Student: The target is the mRNA interferase RelE/StbE from Thermodesulfobacteriota: MAYKIKYTPATLKQLSKLDKPIAKKIMDYMDDRAEHPTGAGKALKGNLKGHWRHRVGNYRVISFIDDDVLTVLVVRIGHRKNVYHK

The starting antibody Fv, numbered sequentially along each chain, is: VH: EVKLEESGGGLVQPGGSMKLSCVASGFDFDNYQINWVRQSPEKGLEWVAEIANIHDRIVTYYAESVKGRFTISSDKSKRSVYLQMNNLRAEDTGIYFCSLLLGDHDYWGQGTLVTVSS VL: QAVVTQESALTTSPGETVTLTCRSSTGAVTALGDANWVQEKPDHLFTGLIGGTSDRAPGVPARFSGSLIGDKAALTITGAQTDDEAIYFCALLGEEETVFGGGTKLTVL

Computed backbone of the complex, before any changes:
């Protein structure tokens, strides 16, 4: 069962700001979430319940996984030091 | 200098079709987000569709009011984004702008008027 | 879907500081939903001012600043000029869509 991988307009903006090799590494990793939505990610708690954090190099990717519509929505990308800011 | 020029608007009858063009220059055409936004007196500014080319990966999104009727596309060799509008309705009447989101900054064209009227 | 609400009109004077606000019907404006500000002048001349809630576009005067104030996005003009008389739209980036506010007509007397 394959999930659709979607990016919010804000995360498309974040990807556009990254160097091409880094952006492609992140997008390739997320493509693999179609078959393995959680991957080796960590489930988040509290006000981020339903969200998962993934590690891709020095970057962290926060996704929301909606099993009802089989969708993994990327909602934030940031450097490991900054992903929870702003 | 970033420049955007819309064209293709005009008068069309309900149920008709029309194709809008947005010619863009002054930036890297393999890394952008371009939106169609329309303005009308009744609804103000209304987002219509987005096409993003993010390091050669194409992503498109549509407003619910236009899904299935409108198709956004691009042609890199012509540095152009298109909005194919089918099954037009009176509520689609408005001034259509292409806007470019490049990083954190918006650039807007001059708009092209679409009138859907019997 | 969300309704984005702005003041319909505000009046200020040259040299004054004025703040325009932008609120979402679905709750607080958050760091995950970028707020953008766009200026409209006659005839339908749109200029992007602020992206990413607080990031000023190149060439936009420093008197324009964006921020979050409580649960709203805000555009502040510090030292308004007569040339700032315009309509200002807020746009909030959503999950798969962008939602525009109704615009604030700013009059500078």
């Amino acid at each position: 069962m394959a999930y659709k991988i979607k990016y919010t307009p804000a995360t498309l903006k974040q990807l556009s700001k990254l160097d091409k090799p880094i952006a492609k590494k992140i997008m390739d990793y997320m493509d693999d979430r179609a078959e393995h939505p959680t991957g080796a990610g960590k489930a988040l708690k509290g006000n981020l319940k339903g969200h998962w954090r993934h590690r891709v190099g020095n970057y962290r990717v926060i996704s929301f996984i909606d099993d009802d519509v089989l969708t993994v929505l990327v909602v934030r990308i940031g450097h490991r030091k900054n992903v929870y800011h702003k | 200098e970033v420049k955007l020029e819309e064209s293709g608007g005009g008068l069309v009858q309900p149920g008709g079709s029309m194709k809008l063009s947005c010619v863009a220059s002054g930036f890297d055409f393999d890394n952008y987000q371009i939106n169609w936004v329309r303005q009308s007196p009744e609804k103000g500014l209304e987002w219509v569709a987005e096409i993003a080319n993010i390091h050669d990966r194409i992503v498109t999104y549509y407003a619910e009011s236009v899904k299935g009727r409108f198709t956004i596309s691009s042609d890199k060799s012509k540095r152009s984004v298109y909005l194919q509008m089918n099954n037009l309705r009176a509520e689609d009447t408005g001034i259509y702008f292409c806007s470019l989101l490049l990083g954190d900054h918006d650039y807007w064209g001059q708009g092209t008027l679409v009138t859907v009227s019997s | 879907q969300a309704v984005v609400t702005q003041e319909s009109a505000l009046t200020t004077s040259p040299g004054e500081t004025v703040t325009l606000t932008c609120r979402s019907s679905t709750g607080a404006v958050t760091a995950l939903g970028d707020a953008n500000w766009v200026q409209e002048k006659p005839d339908h001349l749109f200029t992007g001012l602020i992206g990413g809630t607080s990031d000023r576009a190149p060439g936009v005067p420093a008197r324009f600043s964006g921020s979050l104030i409580g649960d709203k996005a805000a555009l502040t003009i510090t030292g308004a000029q007569t040339d700032d008389e315009a309509i200002y739209f807020c746009a909030l980036l959503g999950e798969e869509e962008t939602v525009f506010g109704g615009g604030t007509k700013l009059t500078v007397l």

Tutor: All structures and outcomes here are computed predictions, with no binding measured.

Student: What happens in the first trial, H:R57->K with H:G103->V?

Tutor: H:R57 lies against target M27 and forms a salt bridge with D31, while H:G103 grazes K13 and K17. Predicted affinity falls sharply. No reliable pose emerges; lysine may not reproduce arginine's contacts, or valine may crowd the loop.

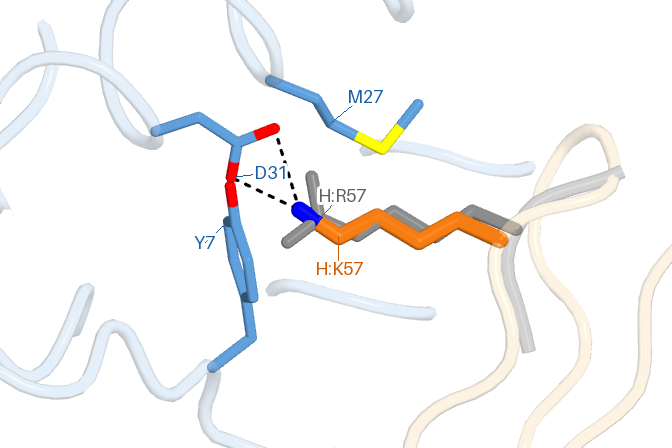
H:R57->K near Y7, M27 and D31, with the old side chain gray, the new orange and target residues blue. These views use one predicted model apiece and draw its polar contacts as dashes; the text goes by what most predictions agree on, which may be fewer bonds.

Student: What about H:D56->T and L:G52->L?

Tutor: H:D56 pairs with target K20, and L:G52 just reaches K13. The variant is a much poorer predicted binder. Its placement is uncertain, so I cannot separate the lost charge from the added bulk.

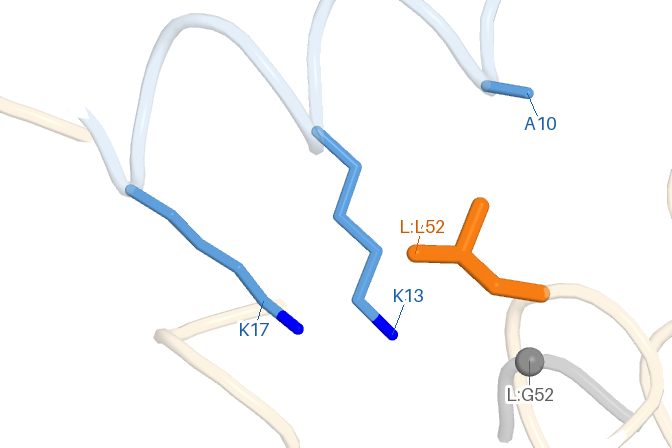
L:G52->L beside target A10, K13 and K17.

Student: And H:Q33->N, H:I54->T, L:A31->L and L:E95->K together?

Tutor: H:Q33 hydrogen-bonds to the target backbone at P9 and K13, and H:I54 rests on L12, L15, S16 and M27. The L:A31 backbone bonds to R76, and L:E95 touches L73. Computed binding goes down. There is no dependable pose, though threonine may be too polar for that largely hydrophobic patch.

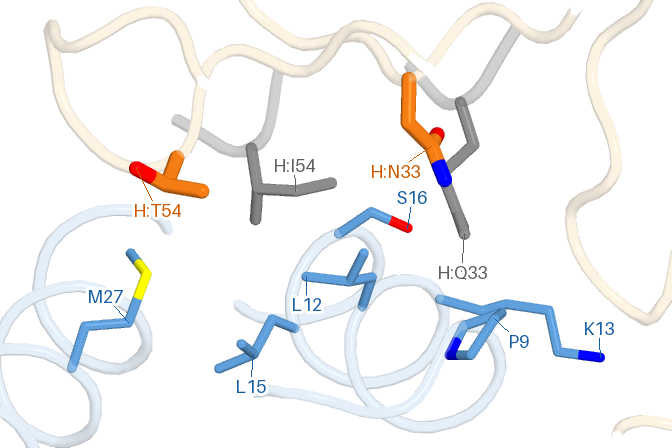
H:I54->T and H:Q33->N on the parent pose, with target P9, L12, K13, L15, S16 and M27.

Student: How do H:I54->V and H:L101->Y fare?

Tutor: H:I54 covers that same patch, and H:L101 leans on target K13. Predicted affinity rises greatly, making this the parent sequence. H:V54 keeps L12, L15 and S16, while H:H55 takes over M27. H:Y101 still meets K13, and an aromatic ring may suit lysine's long chain and charge. Either swap could be responsible.

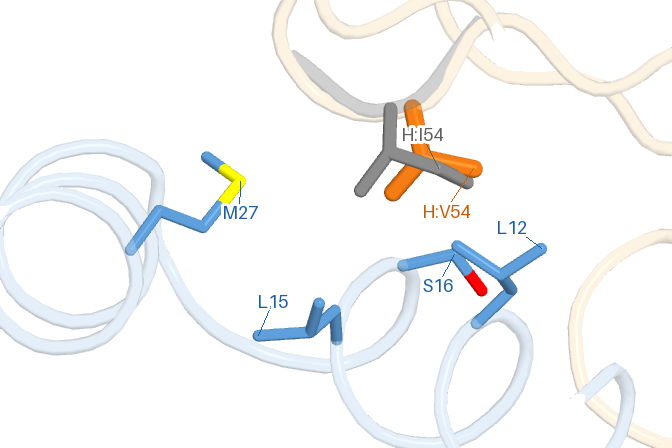
H:I54->V among target L12, L15, S16 and M27.

Student: Suppose we add H:V54->T and H:D104->G?

Tutor: H:V54 sits on target L12, L15 and S16; H:D104 forms salt bridges with K13 and K17. The pair is predicted to be strongly deleterious. No trustworthy pose remains, plausibly because two charge pairs vanish while a hydroxyl meets the leucines.

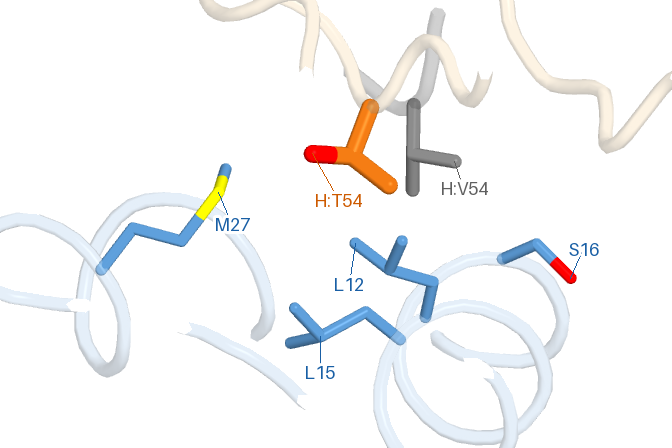
H:V54->T on the parent pose, near target L12, L15, S16 and M27.

Student: What do H:E50->I and H:D56->Y do?

Tutor: H:E50 skims target P9 and L12, and H:D56 has its K20 salt bridge. The modelled interface improves, and both swaps carry forward. H:I50 brushes L12, and H:Y56 only grazes K20. Removing a charge beside nonpolar residues may outweigh the lost bridge.

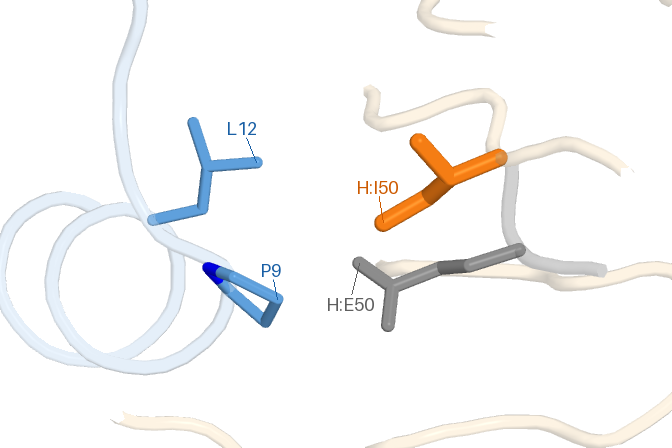
H:E50->I beside target P9 and L12.

Student: And H:I50->E with L:E95->S?

Tutor: H:I50 lightly touches target L12, as L:E95 does T8 and P9. Computed binding goes down steeply. The pose shifts, L:S95 hydrogen-bonds to D66, and H:D104 loses its bridge to K17. The restored charge beside L12 is one suspect.

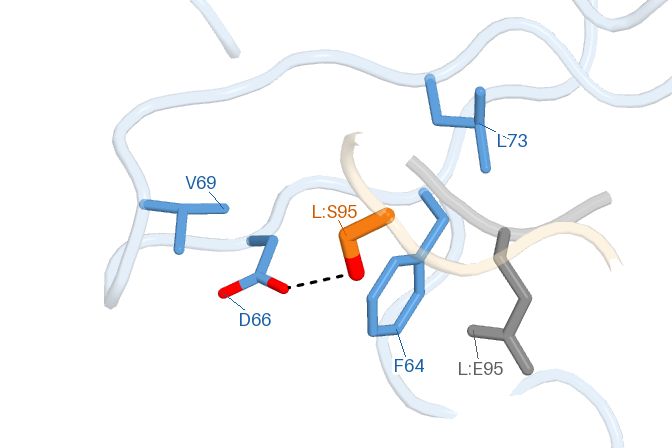
L:E95->S with the parent on the new pose, near target F64, D66, V69 and L73.

Student: What comes of H:I50->S and L:G33->Q?

Tutor: H:I50 is at the edge of target L12, and the L:G33 backbone bonds to K86. This is a poorer predicted binder. Neither replacement holds a steady contact; serine may be too small and polar, or the loop may need glycine's flexibility.

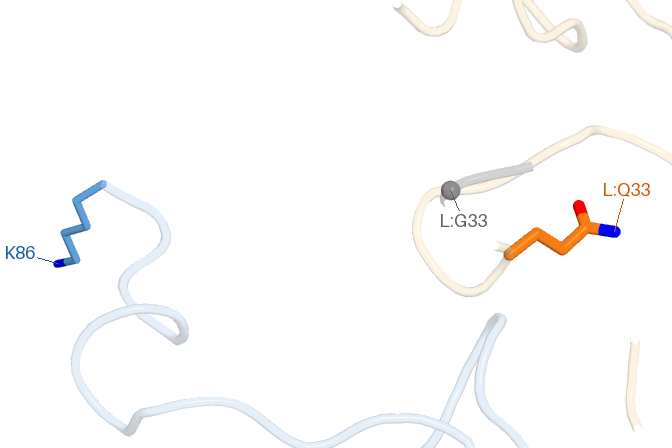
L:G33->Q near target K86.

Student: How about H:Y56->D, H:H105->Y, L:E95->S and L:T98->I?

Tutor: H:Y56 grazes target K20, and H:H105 has no lasting contact. L:E95 and L:T98 both brush P9, the former also T8. The set is predicted to be beneficial and becomes the parent sequence. L:I98 now packs against P9, and L:S95 skims Y7 through P9 and L73. Neither H:D56 nor H:Y105 engages the target steadily. Nonpolar cover for the proline may help, though no swap is isolated.

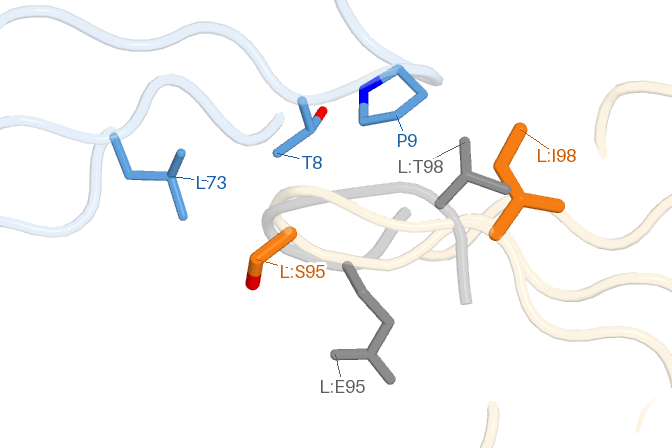
L:E95->S and L:T98->I by target T8, P9 and L73.

Student: What follows from H:D30->Y, H:G103->R, L:L32->V and L:G52->P?

Tutor: H:D30 has no stable contact, while L:L32 rests on target L48 and R76. Both glycines lie near K13 and other lysines. The modelled interface deteriorates badly. L:V32 loses its contacts, and L:A31 its R76 bond. H:R103 makes a backbone bond to K13, but its positive charge probably sits poorly among lysines.

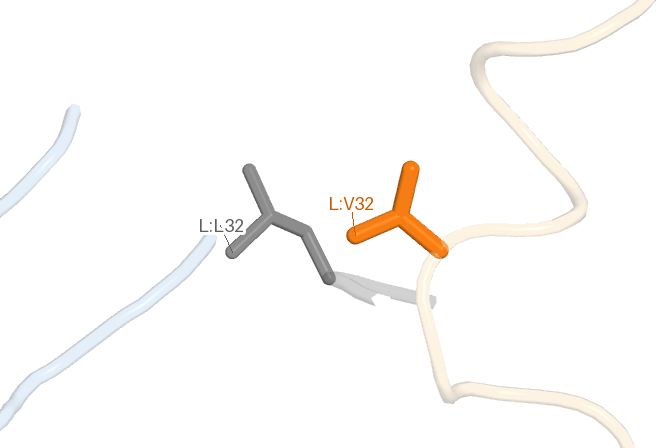
L:L32->V with the parent on the new pose and no target residue close enough to draw.

Student: And H:I50->E paired with L:G33->M?

Tutor: H:I50 just reaches target P9, and L:G33 just reaches R76. Predicted affinity drops a long way. H:E50 grazes P9 and L12, L:M33 finds no steady partner, and the H:D104 bridge to K13 disappears. Again, glutamate may be unwelcome beside nonpolar residues.

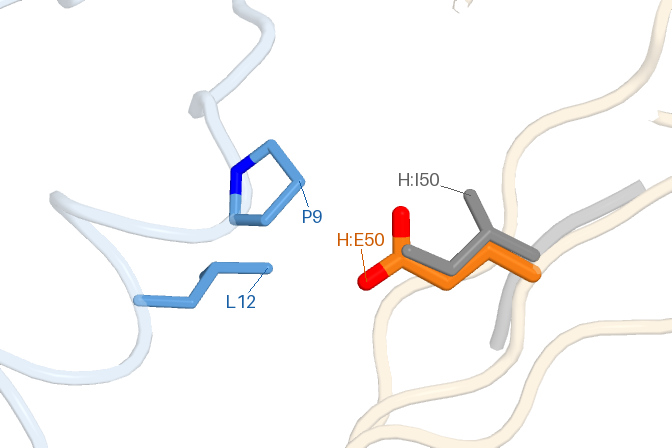
H:I50->E with the parent on the new pose, beside target P9 and L12.

Student: What about H:D106->L and L:A57->V?

Tutor: Neither original residue contacts the target consistently. Computed binding goes far down. The replacements make no steady contact either, yet H:D104 stops packing against K13 and L:A31 loses R76. Any cause is presumably indirect.

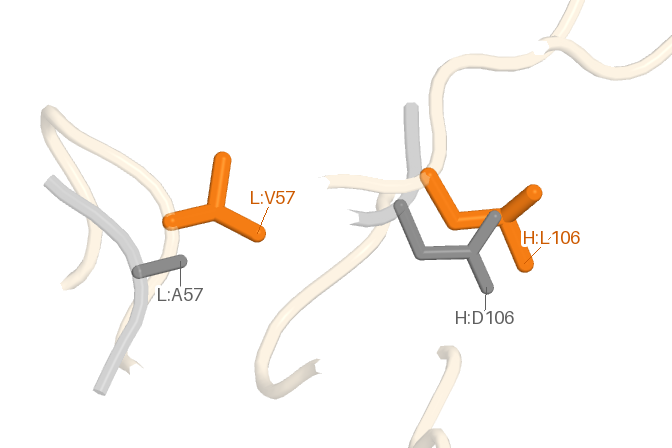
H:D106->L and L:A57->V, with no target residue close enough to draw.

Student: How does H:I50->L do with L:D34->F, L:D55->N and L:G94->Y?

Tutor: H:I50 and L:G94 graze target P9, while L:D34 and L:D55 form salt bridges with K13 and K86 respectively. The combination is predicted to be deleterious. The pose moves, and L:F34 lies on T8 and A10, which probably cannot repay two lost charge pairs.

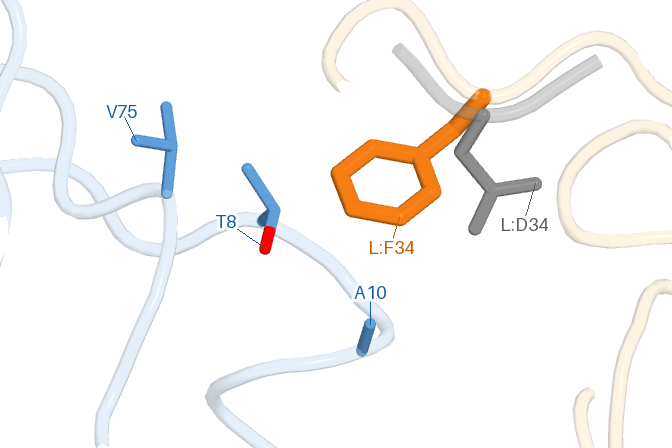
L:D34->F with the parent on the new pose, near target T8, A10 and V75.

Student: And L:L32->V with L:L93->S?

Tutor: L:L32 contacts target L48 and R76; L:L93 covers P9 and A10. The pair is predicted to be roughly neutral, so the parent sequence stays. L:V32 lets go, while L:S93 hydrogen-bonds to the A10 backbone, perhaps compensating for lost packing.

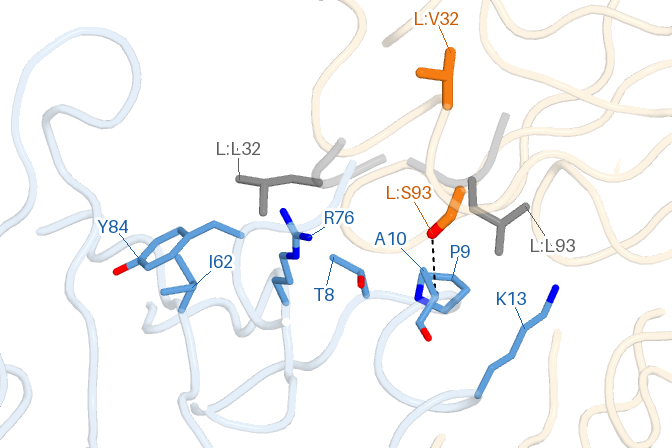
L:L93->S and L:L32->V, with target residues including P9, A10, K13 and R76.

Student: What do H:D106->L and L:T30->L give?

Tutor: Neither starts with a lasting target contact. The result is a poorer predicted binder. The leucines gain no steady partners, and L:A31 and L:L32 both lose R76. Both losing trials with H:D106->L hint that this aspartate supports loop shape, but the contacts cannot establish it.

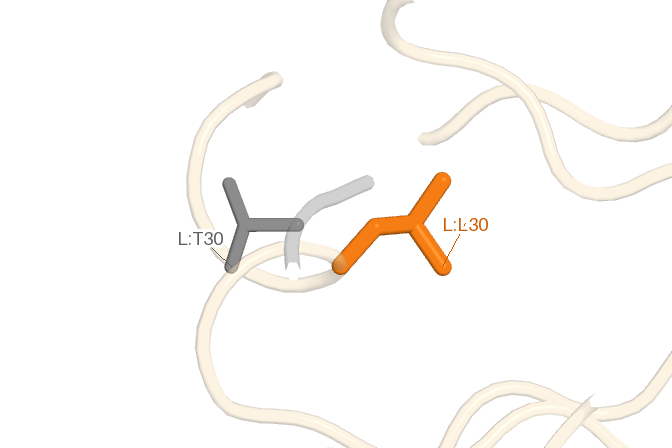
L:T30->L, with no target residue near enough to show.

Student: What happens with L:A31->E and L:L32->D?

Tutor: L:A31 bonds to target R76 through its backbone, and L:L32 lies against L48 and R76. Predicted affinity falls heavily. Neither acid holds the target, and H:V54 slips off L12 and S16. Nearby positive charge apparently cannot substitute for this loop's fit.

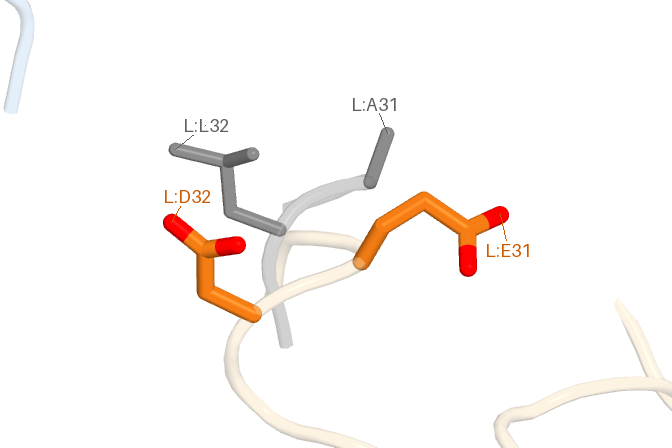
L:L32->D and L:A31->E with the parent on the new pose and no target residue close enough to draw.

Student: Which design is best overall?

Tutor: The parent sequence from the ninth trial, a far better predicted binder than the start, with a confidently modelled interface. It carries H:E50->I, H:I54->V, H:L101->Y, H:H105->Y, L:E95->S and L:T98->I: VH: EVKLEESGGGLVQPGGSMKLSCVASGFDFDNYQINWVRQSPEKGLEWVAIIANVHDRIVTYYAESVKGRFTISSDKSKRSVYLQMNNLRAEDTGIYFCSLYLGDYDYWGQGTLVTVSS VL: QAVVTQESALTTSPGETVTLTCRSSTGAVTALGDANWVQEKPDHLFTGLIGGTSDRAPGVPARFSGSLIGDKAALTITGAQTDDEAIYFCALLGSEEIVFGGGTKLTVL

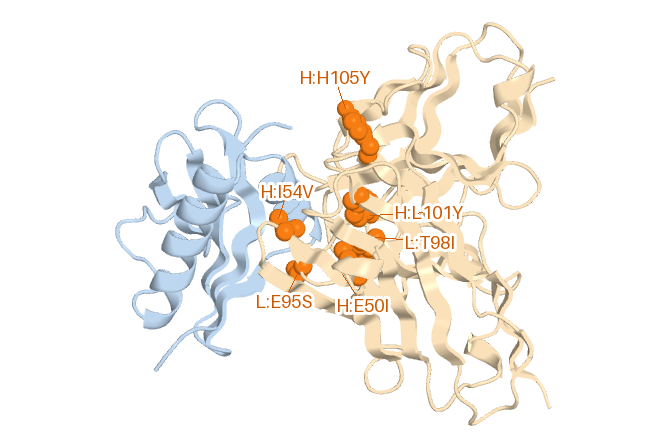
The final complex, target pale blue and binder pale orange, with side chains that differ from the start as orange spheres.

Student: So what does this target want from a binder?

Tutor: The predictions favor nonpolar side chains around target P9, L12 and L15, namely H:I50, H:V54 and L:I98, with H:Y101 against K13. They favor acids facing the lysines: H:D104 at K13 and K17, L:D34 at K13, L:D55 at K86 and L:E96 at K6. The best design also keeps H:H55 bonded to the L15 and L18 backbone, H:R57 paired with D31, and the L:A31 backbone on R76.

They disfavor polar residues at H:50 and H:54, acids at L:31 and L:32, removing H:D104 or H:D106, and enlarging the glycines at H:103, L:33 and L:52. Since swaps always come in groups, each preference remains an inference.